The binder covers a surface of helices, strands and loops on a zinc/iron-chelating domain-containing protein from Gammaproteobacteria. Every structure and binding outcome here is a computer prediction, not a measurement.

Target: MEDKHKPVSKPRPCGDCSLCCDGWVKTNVNGHAIDVGQPCPYSSGHNCTIHESRPEDPCRIFYCGWTEPNSRLPEWMKPSKSGVIVITGRSSWRGRPVDMLVSTGNDIDKRVMNWFQKQALKERRPFVFQSNEQWFGFGPPEFQQGVREKGHLLFEK

Starting minibinder: SREKAIERLAKLLKKALDSDDFDDLEEFMQELYKYLKNMSEEERKEFIKQLSKKYNYGYDEEESFIYYIFKIN

Predicted complex (target, then binder):
Amino acid sequence: MEDKHKPVSKPRPCGDCSLCCDGWVKTNVNGHAIDVGQPCPYSSGHNCTIHESRPEDPCRIFYCGWTEPNSRLPEWMKPSKSGVIVITGRSSWRGRPVDMLVSTGNDIDKRVMNWFQKQALKERRPFVFQSNEQWFGFGPPEFQQGVREKGHLLFEK
Amino acid sequence: SREKAIERLAKLLKKALDSDDFDDLEEFMQELYKYLKNMSEEERKEFIKQLSKKYNYGYDEEESFIYYIFKIN
């Protein structure tokens, strides 16, 4: 495996963003199931009310694609501003990461879609995205075949 | 005809790649979808192959360079 140099950068803080806590990313916190319509009981809608004592798993170890170290997402892609949570690291195809774009109540903004489509073509890096509770892919025919062959396992972690 | 569709799409693709305007890429993608929406995966692969060759962008037998949106079942 070839390890290309990657600058180490600090993860970005969530700031006033709580979208992962508000149910748009399925998880469990202190026994509370978190899903669409069931936000984390510790979320105020703009911060975490137990931030200093939040559990290790999932809260301290999870980074969305915007907050993660060495994030490739521009500042305007912050989920609270873009309306989209980007999930990295859950799936791959032909040795490339497959990003997952999770909508947060509204269809993914045109600016976000345009940016990701350009990046996907430039880097030959397909992605998947959510629209109207359905998942869609953006990629070549070989990617569509790969997604069909793996089924839902592409999205499980 | 199929050949006419490929010629039109090739012109739109060249315009989109020569432009910094996202609207040109959207125009290509919308036009491409009109043809792809009723095709099987095998038909799409062959259509994309023909478009890639006409576009003269290069073609890799193992991975096409033209991307499209598809529903995941």
């Amino acid at each position: 495996m070839e390890d290309k140099h990657k600058p180490v950068s600090k993860p970005r803080p969530c700031g006033d963003c709580s979208l992962c806590c508000d149910g748009w990313v399925k998880t469990n916190v202190n026994g509370h199931a978190i899903d669409v319509g069931q936000p984390c009981p510790y979320s105020s809608g703009h911060n975490c009310t137990i931030h200093e004592s939040r559990p290790e798993d999932p809260c301290r170890i999870f980074y969305c694609g915007w907050t993660e170290p060495n994030s490739r997402l521009p500042e305007w892609m912050k989920p609270s501003k873009s309306g989209v949570i980007v999930i990295t690291g859950r799936s791959s195809w032909r040795g490339r990461p497959v990003d997952m774009l999770v909508s947060t109540g509204n269809d993914i903004d045109k600016r976000v879609m345009n940016w990701f489509q350009k990046q996907a073509l430039k880097e030959r890096r397909p992605f998947v995205f959510q629209s109207n509770e359905q998942w869609f892919g953006f990629g070549p025919p070989e990617f569509q075949q790969g997604v069909r062959e793996k089924g839902h396992l592409l999205f499980e972690k | 005809s199929r050949e006419k569709a490929i010629e039109r799409l090739a012109k739109l693709l060249k315009k989109a790649l020569d432009s910094d305007d996202f609207d040109d890429l959207e125009e290509f993608m919308q036009e491409l979808y009109k043809y792809l929406k009723n095709m099987s995966e095998e038909e799409r692969k062959e259509f994309i192959k023909q478009l890639s060759k006409k576009y003269n962008y290069g073609y890799d037998e193992e991975e096409s360079f033209i991307y499209y949106i598809f529903k995941i079942n």

Residues named with numbers up to 73 are the binder's, and higher ones are the target's. Each variant is built from and compared with the working design, initially the starting minibinder.

Does M29F+Y67V+Y68V strengthen predicted binding? Met29 touches Phe138, Tyr67 nestles among Leu121, Arg124, Pro126 and Phe138, and Tyr68 lies against Pro140, Pro141 and Gln144.

Result: No, it gets much weaker. Phe29 adds Gln117 and Leu121, but Val67 reaches less of the pocket and Val68 keeps only a backbone hydrogen bond to Gly139. The lost rings are a likely cost.

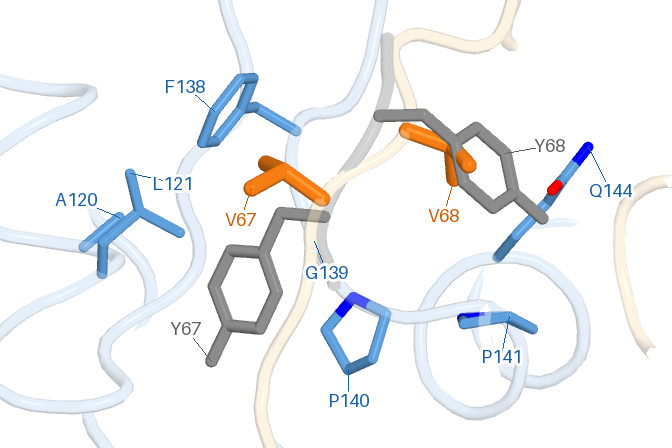
Y67V and Y68V near Leu121, Phe138 and Pro141, with old side chains gray, new ones orange and target residues blue. Throughout, dashed lines are the polar contacts of just the one model drawn; the description keeps to bonds found in a majority of the models.

What is the predicted outcome of L25W+I48K+Y68F? Leu25 meets Lys118 and Leu121, Ile48 meets Pro141, and Tyr68 hydrogen-bonds to Gln144.

Result: A large reduction. Phe68 keeps its packing but lacks the bonding hydroxyl, and Lys48 leaves Pro141. Bulky Trp25 trades Lys118 for Gln117, perhaps dislodging Glu26, which loses Lys110.

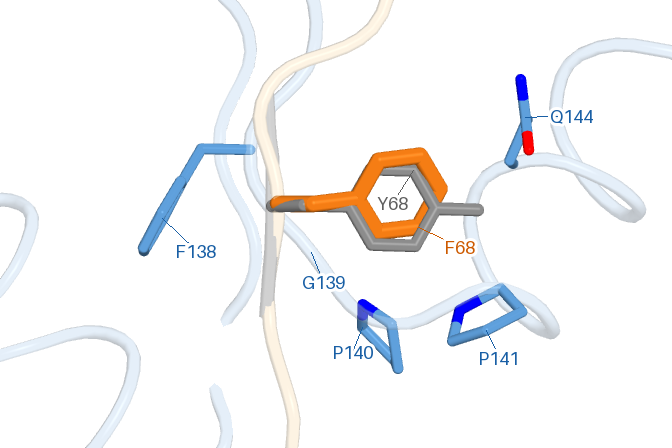
Y68F beside Pro140, Pro141 and Gln144.

Is L25I+E26R+E62H predicted to gain affinity? Leu25 rests on Lys118 and Leu121, Glu26 forms a salt bridge with Lys110, and Glu62 has a backbone hydrogen bond with Arg94.

Result: No, modelled affinity falls sharply. Ile25 and His62 keep those contacts, but Arg26 has no steady partner. Placing a positive charge opposite Lys110 probably hurts.

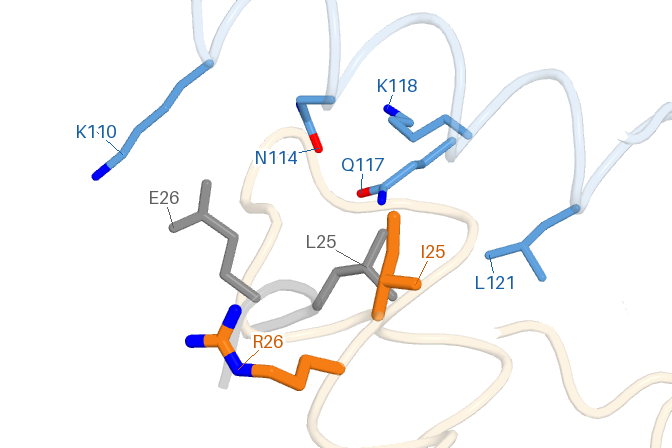
L25I and E26R near Lys110, Lys118 and Leu121.

Is D23N+M29Q+K71N likely to strengthen modelled binding? Asp23 grazes Lys110, Met29 touches Phe138, and Lys71 lies along Gln134 and Phe136.

Result: No, it probably weakens it greatly. No reliable binding arrangement emerges, so contacts cannot explain the loss.

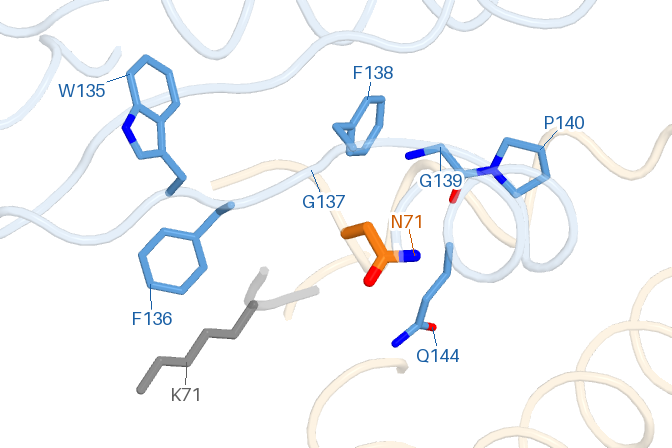
K71N near Trp135 and Phe136, with the variant laid onto the earlier design's pose.

Is L25I+E41P+I66V predicted to bind worse than the working design? Leu25 contacts Lys118 and Leu121, Glu41 pairs with Arg148, and Ile66 skims Gly139 through Pro141.

Result: No, it is better, and becomes the working design. Ile25 meets Asn114 and Leu121, Pro41 gives up the salt bridge, and Val66 stays peripheral. Leu17 gains Leu121, Asp21 gains Lys118 and Phe22 gains Arg111, suggesting a better seat against that target helix. L25I also appeared in a weaker variant, so it cannot take the credit alone.

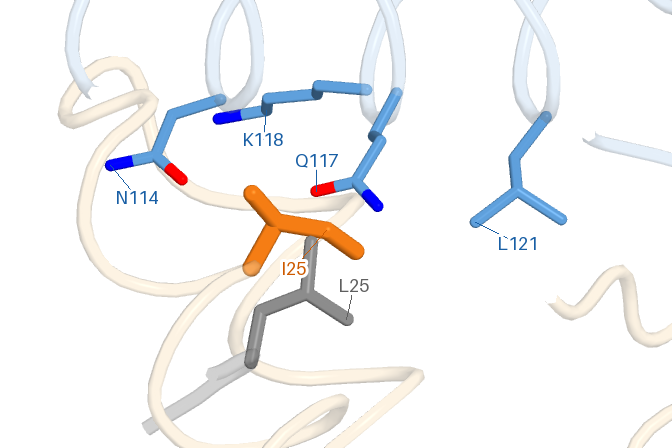
L25I near Asn114, Lys118 and Leu121.

Would D21A+E63Y+I72L alter predicted binding? Asp21 has a backbone hydrogen bond with Lys118, Glu63 pairs with Arg94 and Arg96, and Ile72 sits among Val128, Trp135, Phe136, Val147 and Phe155.

Result: Yes, it becomes far weaker. Ala21 loses its bond, Tyr63 exchanges salt bridges for packing on Trp93 and Arg94, and Leu72 misses Val147. Both charge pairing and pocket fit may suffer.

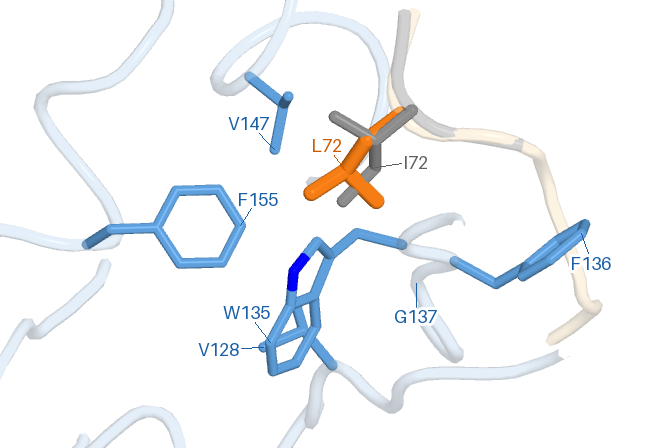
I72L among Val128, Trp135, Val147 and Phe155.

Does F22K+V66L+K71R strengthen computed binding? Phe22 lies against Trp76, Arg111, Asn114 and Trp115, Val66 brushes the target, and Lys71 touches Gln134 and Phe136.

Result: No, it weakens greatly. Lys22 only grazes Lys110 and Asn114, Leu66 remains marginal, and Arg71 loses Gln134. Lysine probably suits this aromatic, positively charged patch poorly.

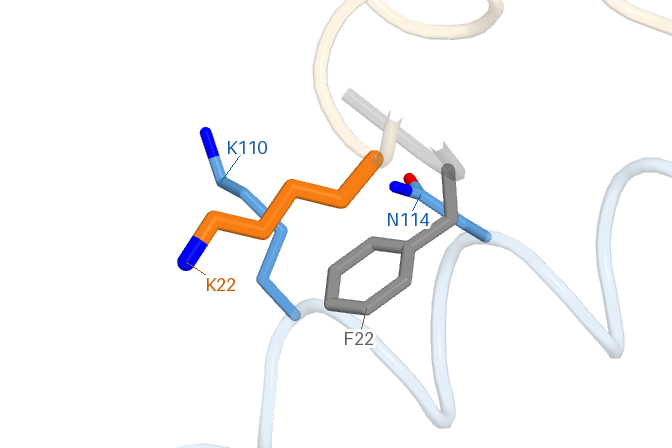
F22K near Lys110 and Asn114, with the old binder laid onto the new pose.

What does the prediction make of L17I+E26M+F65Y? Leu17 touches Leu121, Glu26 bonds with Lys110 and Asn114, and Phe65 rests on Arg124.

Result: A large drop in binding. Ile17 keeps Leu121, and Tyr65 still rests on Arg124 but loses a backbone hydrogen bond to it. Uncharged Met26 merely brushes Gln117, again suggesting that the glutamate matters.

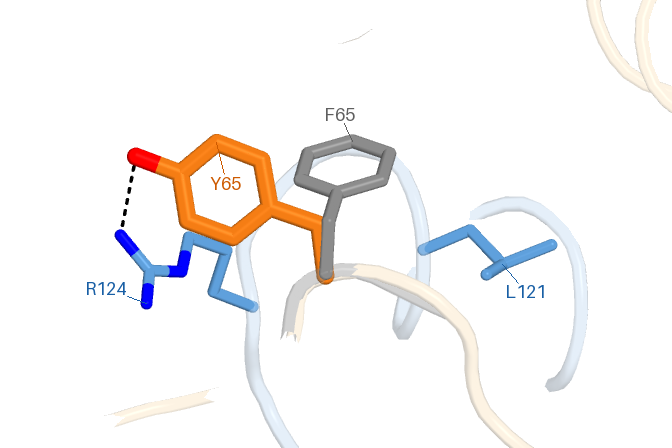
F65Y near Leu121 and Arg124.

Is S19T+F22L+Y33N predicted to raise affinity? Ser19 has a backbone hydrogen bond with Lys118, Phe22 covers the patch around Trp115, and Tyr33 has no lasting target contact.

Result: Yes, modelled affinity improves, and this becomes the working design. Thr19 keeps the bond, Leu22 retains Asn114 and Trp115, and Asn33 stays clear of the target. A smaller hydrophobic residue apparently suffices at 22, though the contacts do not explain the gain.

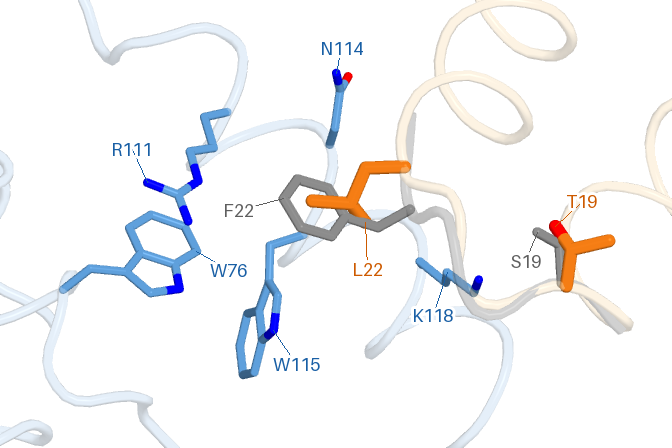
F22L and S19T near Asn114, Trp115 and Lys118.

Is L13Y+T19D+F70H likely to strengthen predicted binding? Leu13 grazes Leu121, Thr19 bonds with Lys118, and Phe70 presses against Gly137, Phe143, Gln144 and Val147.

Result: No, it probably weakens it. Tyr13 settles on Leu121 and Asp19 adds a salt bridge to Lys118, but His70, though keeping its backbone bond, packs only against Gln144. Lost hydrophobic contact may outweigh the additions.

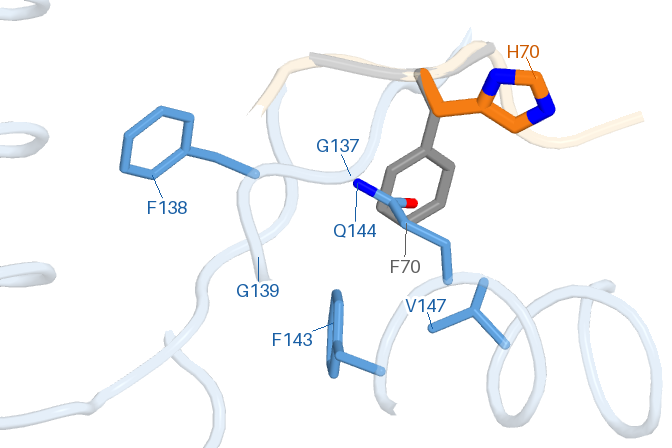
F70H near Gly137, Phe143, Gln144 and Val147.

Is A16Q+I48V+K49V expected to bind worse than the working design? Ala16 has a backbone hydrogen bond with Lys118, Ile48 touches Pro141, and Lys49 skims Pro141 and Glu142.

Result: Yes, far worse. Both valines touch Pro141, but Gln16 and Thr19 lose their bonds to Lys118, and Leu22 leaves Trp115. The longer glutamine may unsettle this region.

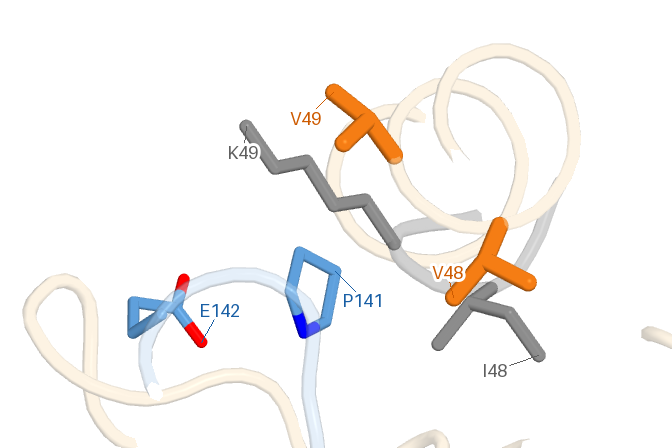
I48V and K49V beside Pro141 and Glu142.

Would E26Y+S64M+I72V make a difference to modelled binding? Glu26 holds Lys110 and Asn114, Ser64 hydrogen-bonds with Arg124 and Glu142, and Ile72 fills its hydrophobic pocket.

Result: Yes, it is much weaker, and the binder shifts. Tyr26 and Met64 lose those polar bonds, while shorter Val72 misses Val128 and Phe155. Several anchors seem to loosen together.

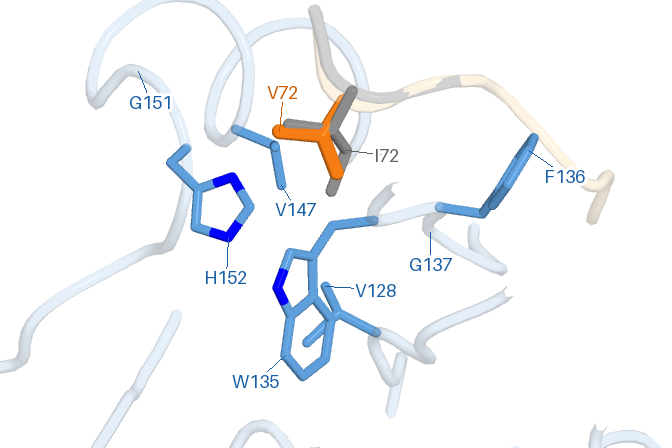
I72V near Val128, Trp135, Phe136 and Val147.

Does I25M+E62L+F70Q strengthen predicted binding? Ile25 touches Asn114 and Lys118, Glu62 bonds with Arg94, and Phe70 packs against Phe143 and Val147.

Result: No, it weakens sharply, and the binder docks differently. Met25 meets Asn114 and Gln117, Leu62 leaves Arg94, and Gln70 has no stable contact. As with histidine, a polar side chain seems a poor fit at 70.

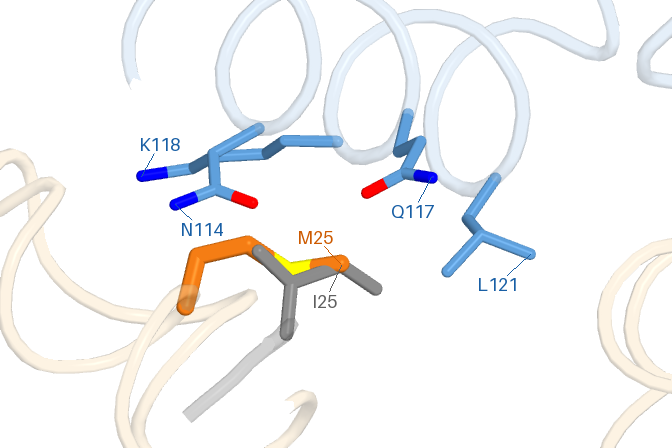
I25M near Asn114, Gln117 and Lys118.

What is the computed outcome of F65H+Y67H+K71L? Phe65 rests on Arg124, Tyr67 fills its pocket and hydrogen-bonds to the backbone of Arg124 and Arg125, and Lys71 touches Gln134 and Phe136.

Result: A large reduction. His65 loses contact, His67 touches only Pro141, and Leu71 keeps only Phe136. Emptying the tyrosine's pocket is a plausible cause.

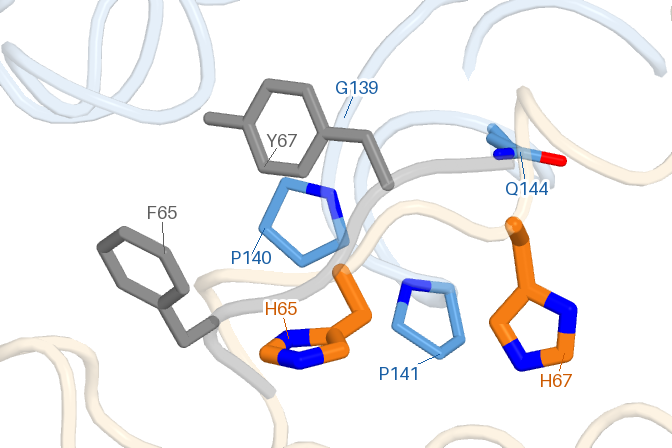
Y67H and F65H near Pro140 and Pro141, with the old binder laid onto the new pose.

Is E26M+I69V+K71E predicted to gain affinity? Glu26 pairs with Lys110, Ile69 lies on Phe129, Phe136 and Phe138, and Lys71 on Gln134 and Phe136.

Result: No, modelled affinity drops steeply. Val69 and Glu71 keep their partners, but Met26 moves to Gln117 and Lys118, and Ala16 and Thr19 lose their bonds to Lys118. Losing the glutamate at 26 is again a suspect.

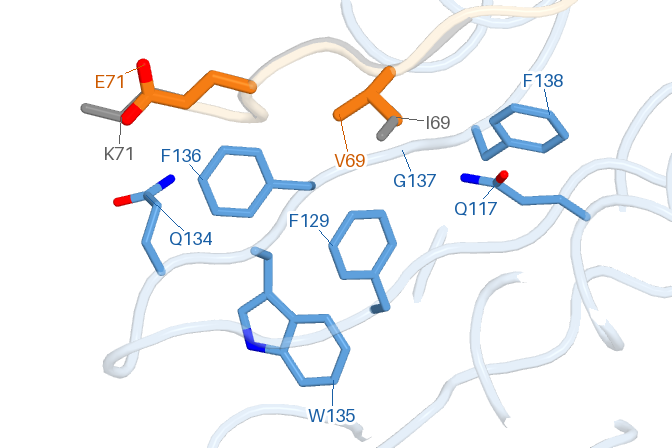
I69V and K71E near Phe129, Gln134, Phe136 and Phe138.

Is K45W+F65H+Y67D likely to strengthen computed binding? Lys45 touches Pro141 near the like-charged Arg148, Phe65 rests on Arg124, and Tyr67 reaches Ala120 and Pro126.

Result: No, it probably weakens it. Trp45 meets Pro141 and Gln145, and His65 stays on Arg124. Asp67 forms a salt bridge with Arg124 but loses Ala120, Pro126 and Pro140, so charge pairing seems not to replace the ring.

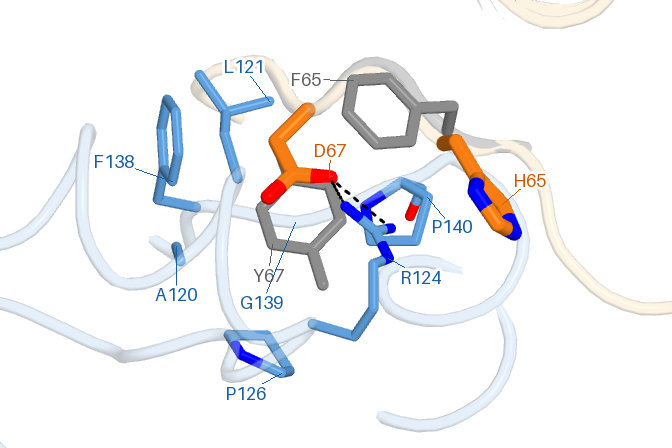
Y67D and F65H near Leu121, Arg124 and Phe138.

The best design carries L25I+E41P+I66V and S19T+F22L+Y33N. It is predicted to bind far better than the start, with a confidently modelled interface.

Final design: SREKAIERLAKLLKKALDTDDLDDIEEFMQELNKYLKNMSPEERKEFIKQLSKKYNYGYDEEESFVYYIFKIN

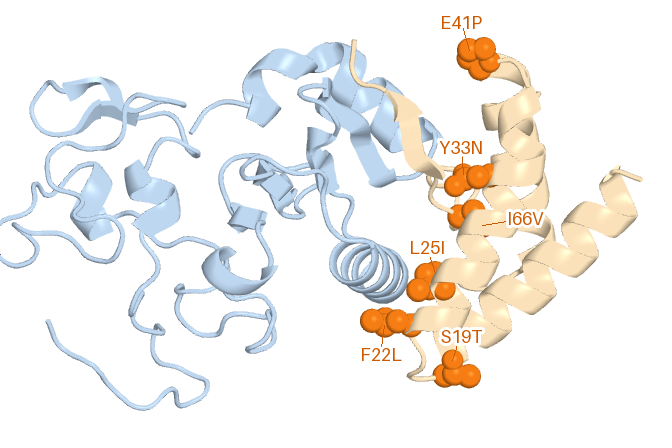
The final complex, with the target pale blue, the binder pale orange and side chains that differ from the start as orange spheres.

The predictions favor a binder whose residues 68 to 72 pair, backbone to backbone, with the target's Trp135 to Gly139 strand. Along this stretch they favor Tyr67 filling the pocket by Leu121 and Pro126, Tyr68 bonding to Gln144, Ile69 against the phenylalanines, Phe70 against Phe143 and Val147, and Ile72 reaching Val128 and Phe155. Every variant replacing Lys71 also fares poorly.

Elsewhere, they favor acidic Glu26 facing Lys110 and Glu63 facing Arg94 and Arg96, a small hydrogen-bonding Ser64, medium hydrophobic residues at 22 and 25, and backbone bonds from 16 and 19 to Lys118. They disfavor positive charge at 22 or 26 and smaller or more polar replacements at 67, 70 and 72. Because every variant combines changes, each single-position preference remains an inference.